# A nanobody at the helical face of a DUF465 domain-containing protein

## The site and the starting design

One helical glutamate stood out at this site. Four neighbouring residues in a single loop of the starting binder all reached it, three of them through hydrogen bonds from their own backbone. The target was a bacterial DUF465 domain-containing protein, and the binder was a nanobody (VHH), numbered, like the target, sequentially along the chain shown. Structures and binding effects alike were computed, never measured; however plausible, they remained predictions.

Target sequence: MMRPEYDRLLTPGFRASVDQHTDPELLEEELHTLRQSLRSSQSGFDRQVLVTKMQYIHDRLAQLAADAGEEEA

Starting design: QVQLVESGGGLVQAGGSLRLSCAASGYTSGLNFMGWYRQAPGKERELVAGIFSHFGTIYYADSVKGRFTISRDNAKNTVYLQMNSLKPEDTAVYYCAAKNFRRGGYTYWGQGTQVTVSS

The two are predicted to dock like this:
Amino acid sequence: MMRPEYDRLLTPGFRASVDQHTDPELLEEELHTLRQSLRSSQSGFDRQVLVTKMQYIHDRLAQLAADAGEEEA
Amino acid sequence: QVQLVESGGGLVQAGGSLRLSCAASGYTSGLNFMGWYRQAPGKERELVAGIFSHFGTIYYADSVKGRFTISRDNAKNTVYLQMNSLKPEDTAVYYCAAKNFRRGGYTYWGQGTQVTVSS
């Protein structure tokens, strides 16, 4: 949450949509789509936005994997 | 429902290498993530590396990037952690874990394997 580019380059709506995901499969699908967009872009700014979105999603995936999760069976 | 069996831990000199293995068995169809965590005495468990199953997205902790490599053998339901350039700071019990995010992130844990890196 200490990355100034997240505030500068990502809309609150995009950030909220990622923050609310608890299903890593959907986040992986979004990453896959972003990678395809990155391969076919375009301007340096557009590429910077795409990379920043991907990093935001990677951070969310890391958080999901790191969360304590359930202890009982 | 899911059993995880780790192997490959041991004692090694700084700069050395070890390869950890974790085989999953039982009802594995709902697992969306497998990874390695470690816990040193008096410290909290930390995620070291992991693989998400849908597109194979990989995570590494910053402290191990460039030195550790995670891989998966889908046919054997097994993940591996190749640990190179080991440092005394890597000394910990290493736990394999698997998560089912469709069950609230329920985590299955292995028994742990000790890795000790001497200077």

The glutamate was Glu28 of the target, flanked by Glu25 and Glu29. Beside this acidic patch lay a greasy strip that included Pro24, Leu61, Ala62, Leu64 and Ala65, and beyond it the chain ended in a tail containing Glu70, Glu71 and Glu72. In the starting model, the binder's CDR2 covered the helical glutamates. Phe52 lay against Pro24, Glu28 and Leu61, while Phe33 in CDR1 met Ala65. In CDR3, Phe101 touched Pro24 and Leu64, and Arg102 formed a salt bridge with Glu25.

## CDR2 over the helical glutamates

The first variant carried Asn32Lys + Phe52Tyr + Tyr59Gln, and it came out far behind the starting design in the prediction. Asn32 in CDR1 had only grazed Pro24 and Glu25, whereas Phe52 and Tyr59 in CDR2 had rested on the greasy strip, Tyr59 against Ala62. The model found no dependable placement for the variant, so no new contacts could be read. Polar glutamine may have suited Ala62 less well than an aromatic ring, but the three mutations were not separated. The starting design remained the best design so far.

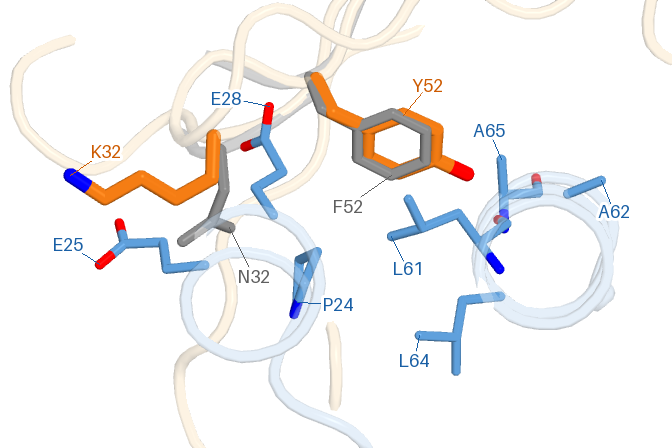
Asn32Lys + Phe52Tyr laid onto the earlier design's pose, with old side chains in gray, new ones in orange and target residues including Pro24, Glu28 and Leu61 in blue. These views use one predicted model apiece and draw its polar contacts as dashes; the description keeps to bonds found in a majority of the models.

The next variant, Phe55Leu + Lys99Ile, came out ahead in the prediction and became the best design so far. Phe55, in CDR2, had lain across Glu28, Glu29 and His32. Leu55 kept the backbone hydrogen bond to Glu28 and the contacts with both glutamates, but gave up His32. In CDR3, Lys99 had touched Ala65 and bonded through its side chain to the backbone of Asp67; Ile99 instead lay on Ala65 and Ala68. A greasy side chain plausibly suited those alanines, though the pair was tested only together.

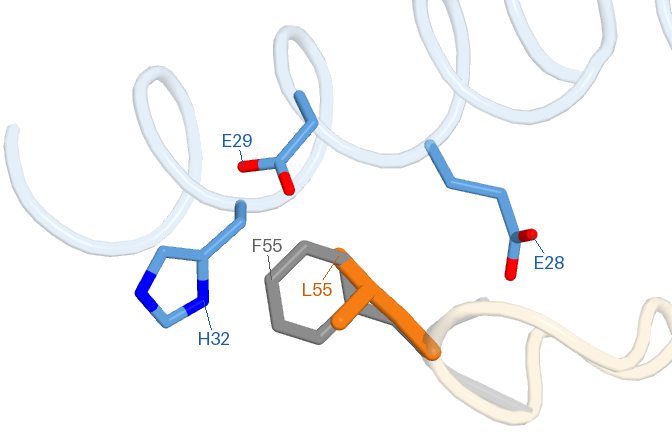
Phe55Leu beside target residues Glu28, Glu29 and His32.

Ser53Arg + His54Phe was then built on that design and came out behind it in the prediction, so it was not carried forward. Position 53 merely skimmed Glu28 before and after. His54 had touched Glu25, Glu28 and Glu29, with a backbone hydrogen bond to Glu28 and a side-chain one to Glu29. Phe54 preserved the touching and the backbone bond but not the side-chain bond, and Leu55 drew away from Glu29. The likely cost was polarity: a phenylalanine side chain cannot form an ordinary hydrogen bond with a glutamate.

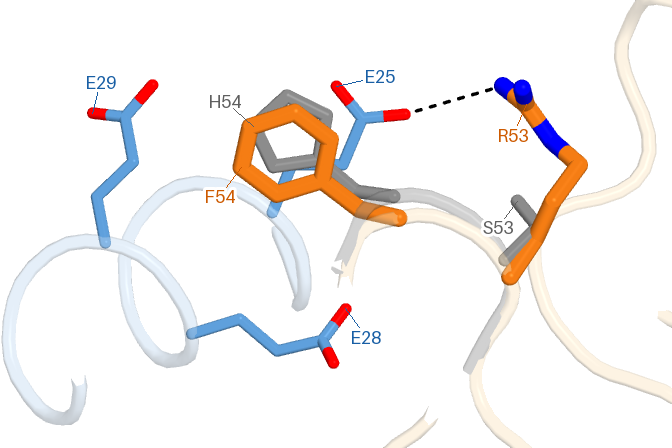
Ser53Arg + His54Phe beside target residues Glu25, Glu28 and Glu29.

With Asn32Gly + Leu55Arg, the variant showed a predicted gain and replaced the best design so far. Gly32 made no lasting contact, giving up only the light touch of asparagine on Pro24 and Glu25. Arg55 retained the backbone hydrogen bond to Glu28 and added a salt bridge with Glu29, as well as contact and a hydrogen bond with His32. Opposite charges probably made arginine a better match than leucine for this acidic patch, although the glycine came with it.

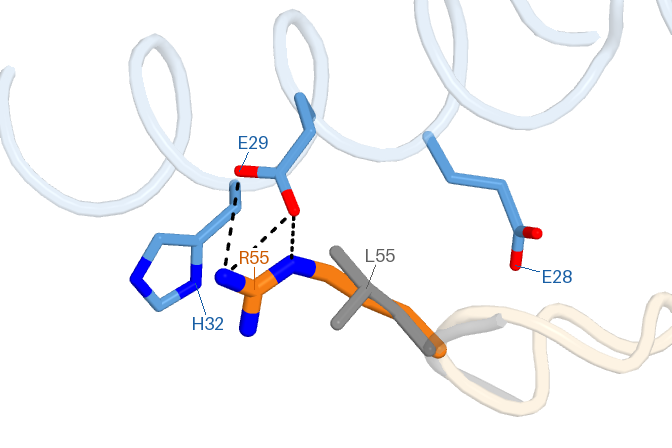
Leu55Arg beside target residues Glu28, Glu29 and His32.

## CDR3 beside the acidic tail

Leu31Ile + Ile99Lys + Tyr106Lys followed, and this variant too came out ahead in the prediction, becoming the best design so far. Residue 31, in CDR1, had no steady partner in either model. In CDR3, Lys99 left Ala65, stayed on Ala68 and formed a salt bridge with Glu71, a different partner from the one the starting lysine had found. Lys106 just reached Glu71, and Thr107 gained contact and hydrogen bonds there through both backbone and side chain. Arg102 lost its salt bridge with Glu25. Positive charge near the tail plausibly helped, but no single mutation could be credited.

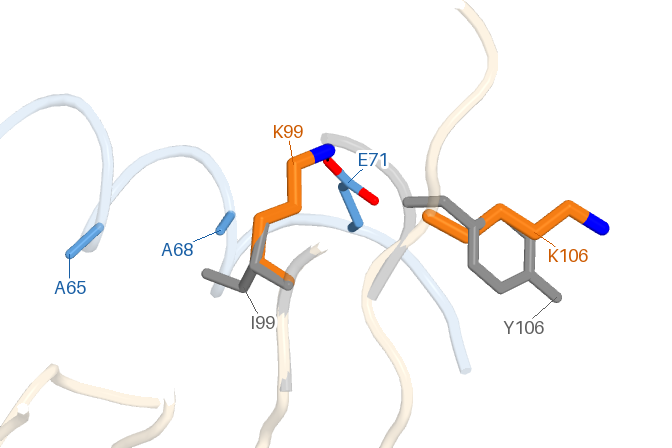
Ile99Lys + Tyr106Lys beside target residues Ala65, Ala68 and Glu71.

The variant Arg55Pro + Thr57Ser + Phe101Tyr suffered a large predicted loss and was set aside. It replaced Arg55, with its salt bridge to Glu29; Thr57, which bonded to Glu28 through backbone and side chain; and Phe101, which lay on Pro24 and Leu64. No trustworthy arrangement emerged to show what took their place. Proline carries no charge to pair with Glu29, which may have contributed, but the effects of the three mutations could not be told apart.

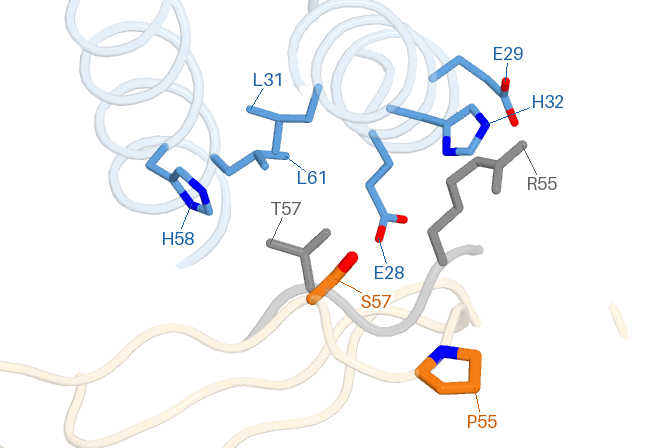
Arg55Pro + Thr57Ser laid onto the earlier design's pose, beside target residues including Glu28, Glu29 and His32.

## The centre of CDR2

Phe52Ile + Ser53Gly came out far behind in the prediction, leaving the best design so far unchanged. Ile52 still met Pro24 and Leu61 but no longer Glu28, while Gly53 brushed Glu25 and Glu28. Nearby, His54 gained hydrogen bonds to Glu25 yet lost its contacts with Glu28 and Glu29, and Arg55 no longer lay against Glu29. Isoleucine is smaller than phenylalanine and lacks its flat ring, so it may have filled the site less well.

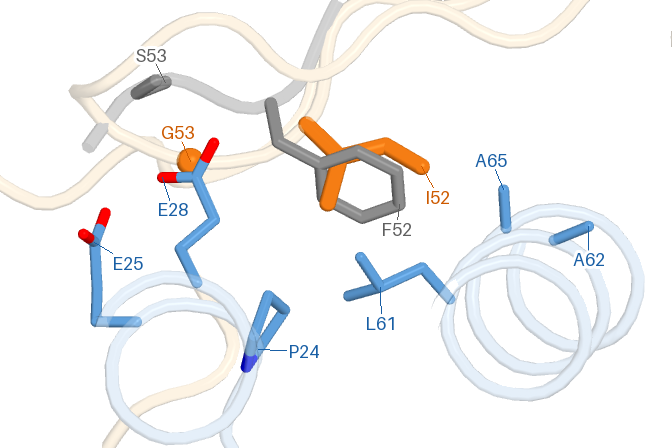
Phe52Ile + Ser53Gly beside target residues including Pro24, Glu28 and Leu61.

His54Asn + Arg55Gln + Gly56Tyr was also far behind in the prediction and was not kept. Asn54 held on to Glu28 alone, without the earlier contacts to Glu25 and Glu29. Gln55 had no stable partner, and Tyr56 lost the backbone hydrogen bond that Gly56 had made to Glu28. Thr57 picked up a contact with Leu61. Glutamine is polar but uncharged, so it could not replace arginine's salt bridge; how much each mutation cost remained unknown.

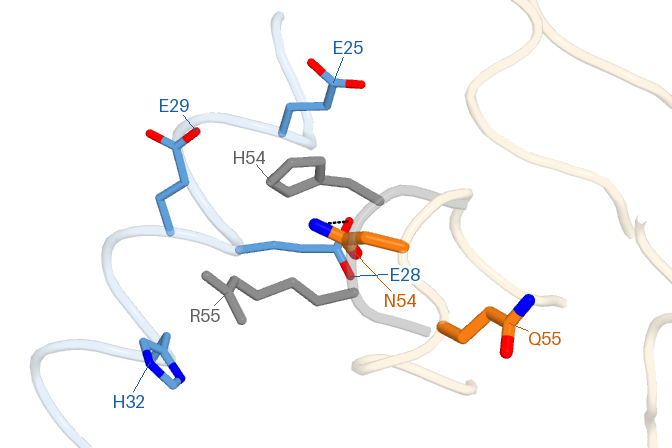
His54Asn + Arg55Gln beside target residues Glu25, Glu28, Glu29 and His32.

Another variant, Phe52Arg + Ser53Asp, met a large predicted loss, and the best design so far stood. Phe52 had been lying on Pro24, Glu28 and Leu61, with Ser53 at the edge of Glu28. The model gave no reliable position for either replacement. By charge alone, aspartate was a doubtful neighbour for the target's glutamates, but the loss could not be divided between the two positions.

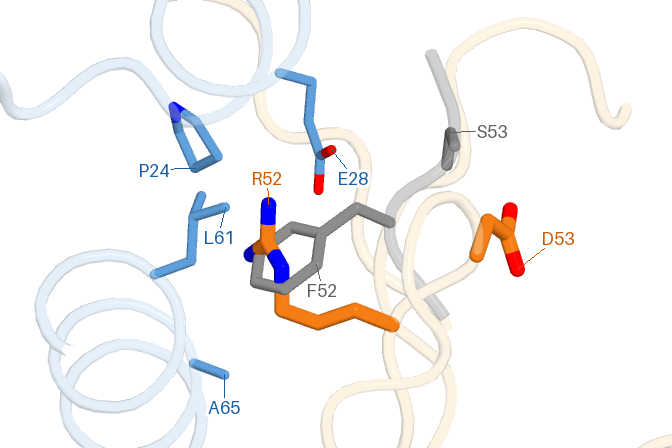
Phe52Arg + Ser53Asp beside target residues Pro24, Glu28, Leu61 and Ala65.

## CDR3 and the tip of CDR2

Ser53Val + Phe101Trp + Lys106Ser came out far behind in the prediction and was dropped. Val53 still only skimmed Glu28. Trp101 stayed on Pro24 but lost Leu64, and Ser106 moved from the edge of Glu71 to the edges of Glu70 and Glu72. The whole binder shifted: Lys99 regained Ala65 and the backbone of Asp67, while Tyr37 and Arg45, both framework residues, lost their contacts with Gly69. Tryptophan's greater size may have fitted poorly beside Leu64, though the other mutations clouded this reading.

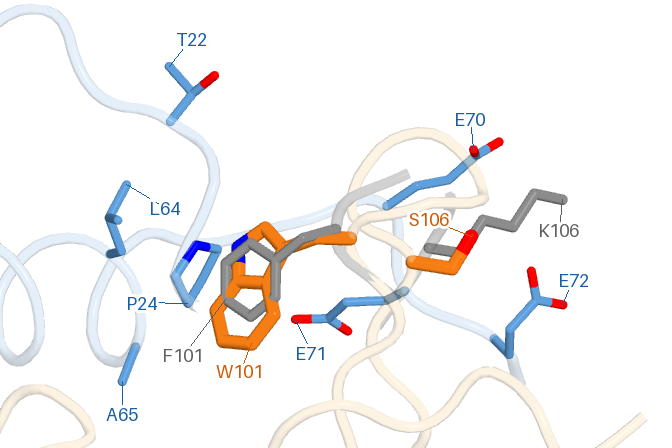
Phe101Trp + Lys106Ser beside target residues including Pro24, Leu64 and Glu71.

Ser53His + Arg55Tyr showed a plain predicted loss, so the best design so far was retained. His53 touched Glu28 no more firmly than serine had. Tyr55 kept the backbone hydrogen bond to Glu28 and lay against Glu28, Glu29 and His32, much as arginine had, but without the salt bridge. His54 also lost its contact with Glu28. Since so much of the touching survived at position 55, the missing positive charge was a reasonable suspect.

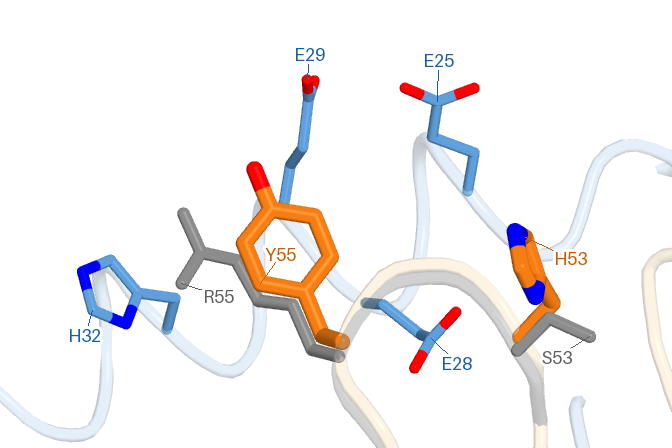
Ser53His + Arg55Tyr beside target residues Glu25, Glu28, Glu29 and His32.

In Phe101Gly + Thr107Ile, both mutations lay in CDR3, and the variant ranked far behind in the prediction; it was not adopted. Gly101 merely brushed Asp23 and Pro24, where Phe101 had rested on Pro24 and Leu64. Ile107 lost the hydrogen bonds to Glu71 and to the backbone of Ala68. The pose moved as well, and framework Leu47 came away from Ala65. Glycine has no side chain to cover a greasy patch, and isoleucine's cannot hydrogen-bond, so either mutation could have contributed.

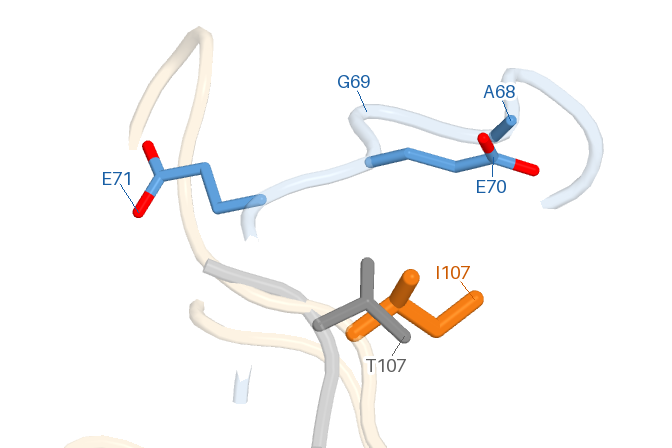
Thr107Ile beside target residues Ala68, Gly69, Glu70 and Glu71.

## From the alanine strip to the tail

Phe33Leu + Arg55Asn + Lys99Trp brought a large predicted loss, and the best design so far was unchanged. These positions had served three separate areas: Phe33 on Ala65, Arg55 on the helical glutamates and His32, and Lys99 on Ala68 and Glu71. The model could not place the variant with any certainty. Two positive charges facing acidic residues had been removed, a plausible but unproven cause.

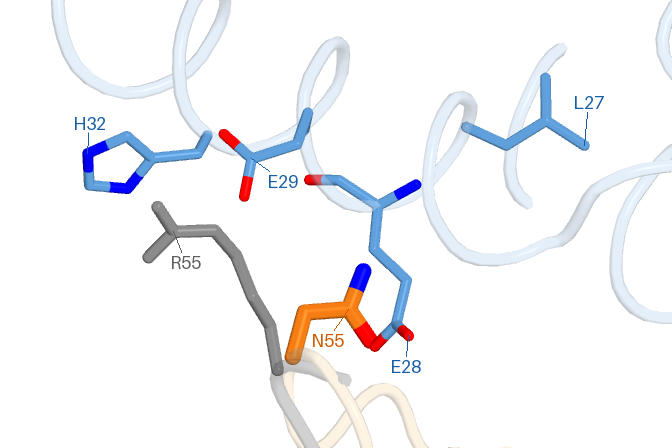
Arg55Asn laid onto the earlier design's pose, beside target residues Leu27, Glu28, Glu29 and His32.

Thr57Ser + Tyr59Phe + Thr107Arg was far behind in the prediction and went no further. Ser57 kept every contact that threonine had made with Glu28, and Phe59 remained on Ala62. Arg107 still bonded to the backbone of Ala68 and touched Ala68 and Gly69, but all of threonine's contacts with Glu71 were gone. Arginine's bulk may have suited this spot poorly, despite its favourable charge.

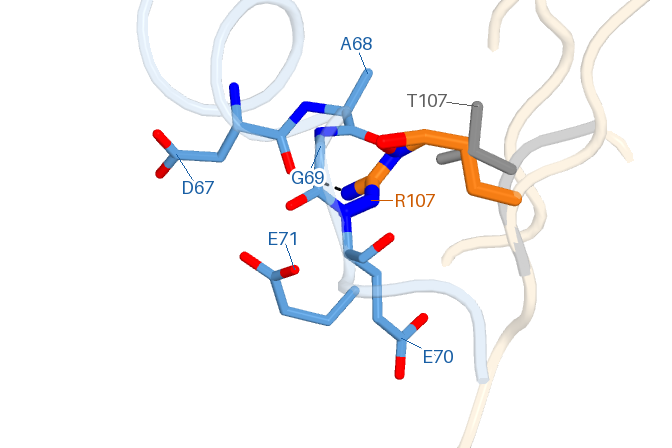
Thr107Arg beside target residues Asp67, Ala68, Gly69, Glu70 and Glu71.

Phe33Leu + Arg55Pro also came out far behind in the prediction, and the best design so far was kept. Leu33 maintained the contact with Ala65. Pro55 touched only Glu28, without the backbone hydrogen bond, the salt bridge to Glu29 or the contact with His32. Next to it, His54 lost contact with Glu25 and Glu28 and its hydrogen bond to Glu29. The loss of arginine's charge fitted this result, though leucine's share was not isolated.

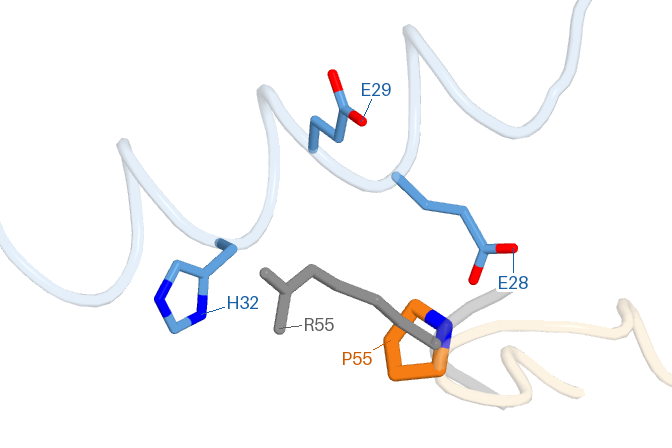
Arg55Pro beside target residues Glu28, Glu29 and His32.

His54Gln + Thr107Arg gave a large predicted loss and was not carried forward. Gln54 reproduced all of histidine's contacts with Glu25, Glu28 and Glu29. Arg107, by contrast, gave up Glu71 and Ala68 and bonded to the backbone of Ala65, while Lys99 lost its salt bridge with Glu71. The contacts therefore pointed towards position 107, where a large side chain had replaced a small one, but they did not prove it.

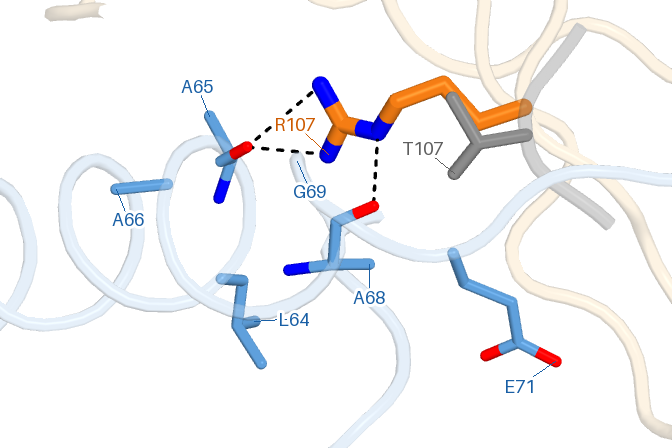
Thr107Arg beside target residues including Ala65, Ala68, Gly69 and Glu71.

The variant Phe33Pro + Arg55Leu ranked far behind in the prediction, so the best design so far held its place. Phe33 had covered Ala65, and Arg55 had paired with Glu29. No dependable pose was obtained, which left the new contacts unknown. Leucine cannot form a salt bridge, while proline replaced an aromatic ring at position 33; either change might have mattered.

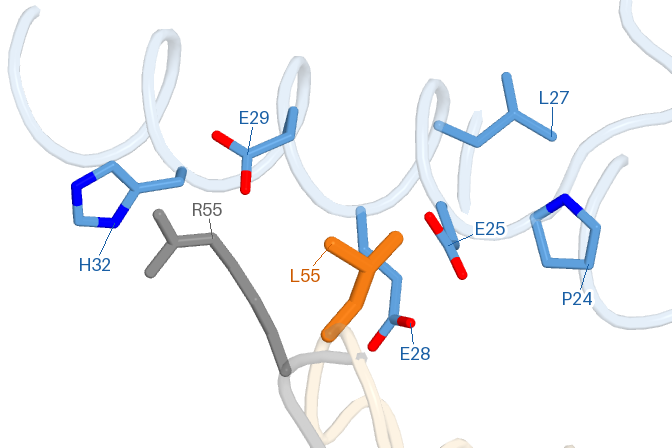
Arg55Leu laid onto the earlier design's pose, beside target residues including Glu28, Glu29 and His32.

Phe52Tyr + His54Arg came out far behind in the prediction and was not taken up. Tyr52 kept phenylalanine's contacts and added a side-chain hydrogen bond to the backbone of Leu61. Arg54 exchanged histidine's hydrogen bond to Glu29 for a salt bridge. Yet the pose shifted, and Tyr37 and Arg45 lost their contacts with Gly69. The local contacts looked favourable and did not explain the size of the loss.

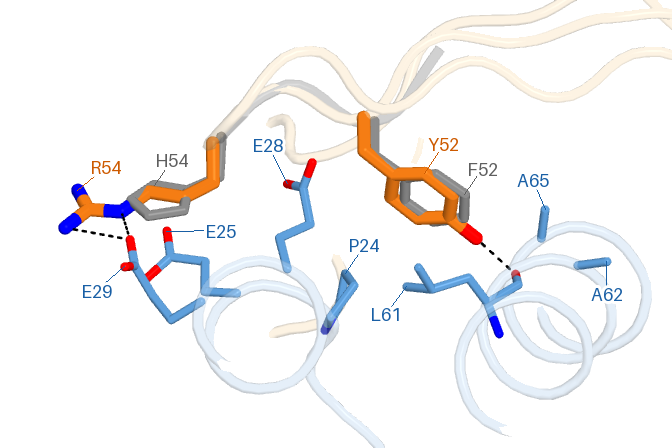
Phe52Tyr + His54Arg beside target residues including Glu28, Glu29 and Leu61.

## The resulting design

The overall best was the variant that had introduced Leu31Ile + Ile99Lys + Tyr106Lys. Relative to the starting design it carried Leu31Ile + Asn32Gly + Phe55Arg + Tyr106Lys, with lysine restored at position 99. It ranked far ahead of the start in the prediction, and its modelled interface was confident.

Final design: QVQLVESGGGLVQAGGSLRLSCAASGYTSGIGFMGWYRQAPGKERELVAGIFSHRGTIYYADSVKGRFTISRDNAKNTVYLQMNSLKPEDTAVYYCAAKNFRRGGKTYWGQGTQVTVSS

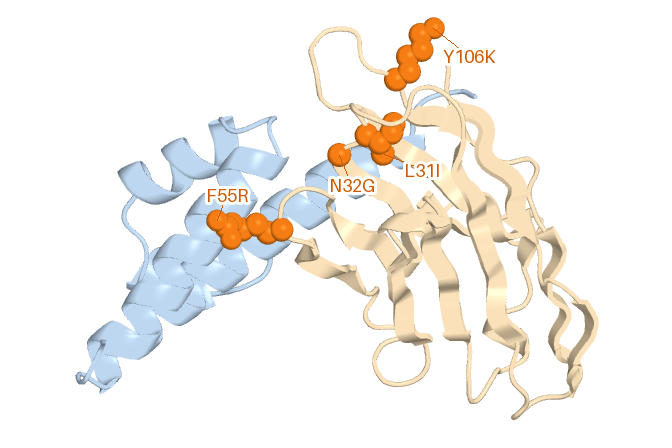
The whole final complex, with the target in pale blue, the binder in pale orange and the side chains that differ from the start as orange spheres.

## What this target wants from a binder

The predictions favoured a positive side chain at position 55, facing Glu29 and His32. Arginine arrived with a predicted gain, and every variant that replaced it, whether with proline, glutamine, tyrosine, asparagine or leucine, fell behind. Other mutations always came along, but this was the most consistent pattern.

Around it, the predictions favoured keeping His54, which touched all three helical glutamates, and the aromatic Phe52 and Phe101, which covered the greasy strip. Replacements at these positions always ranked lower, though never alone; the tyrosine at 52 and the glutamine at 54 kept their contacts, so the need for the exact residue was unsettled. Near the tail, a small polar Thr107 that could bond to Glu71 was favoured over isoleucine or arginine.

Other positions taught less. Lysine at 99 paired with Glu71 in the final model, yet isoleucine there had also been part of a predicted gain. Phe33 was altered only alongside Arg55, so its own value stayed unclear, as did that of Thr57 and Tyr59. Position 53 never did more than graze the target. The gains that included Ile31, Gly32 and Lys106 could not be assigned to them.

In general, the predictions favoured positive charge opposite the glutamates and aromatic cover over Pro24, Leu61 and Leu64. They advised against removing the charge at position 55, shrinking the rings at 52 and 101, or placing bulk at 107. Added negative charge beside the glutamates is also best avoided on general grounds, although it was tried only once, in company.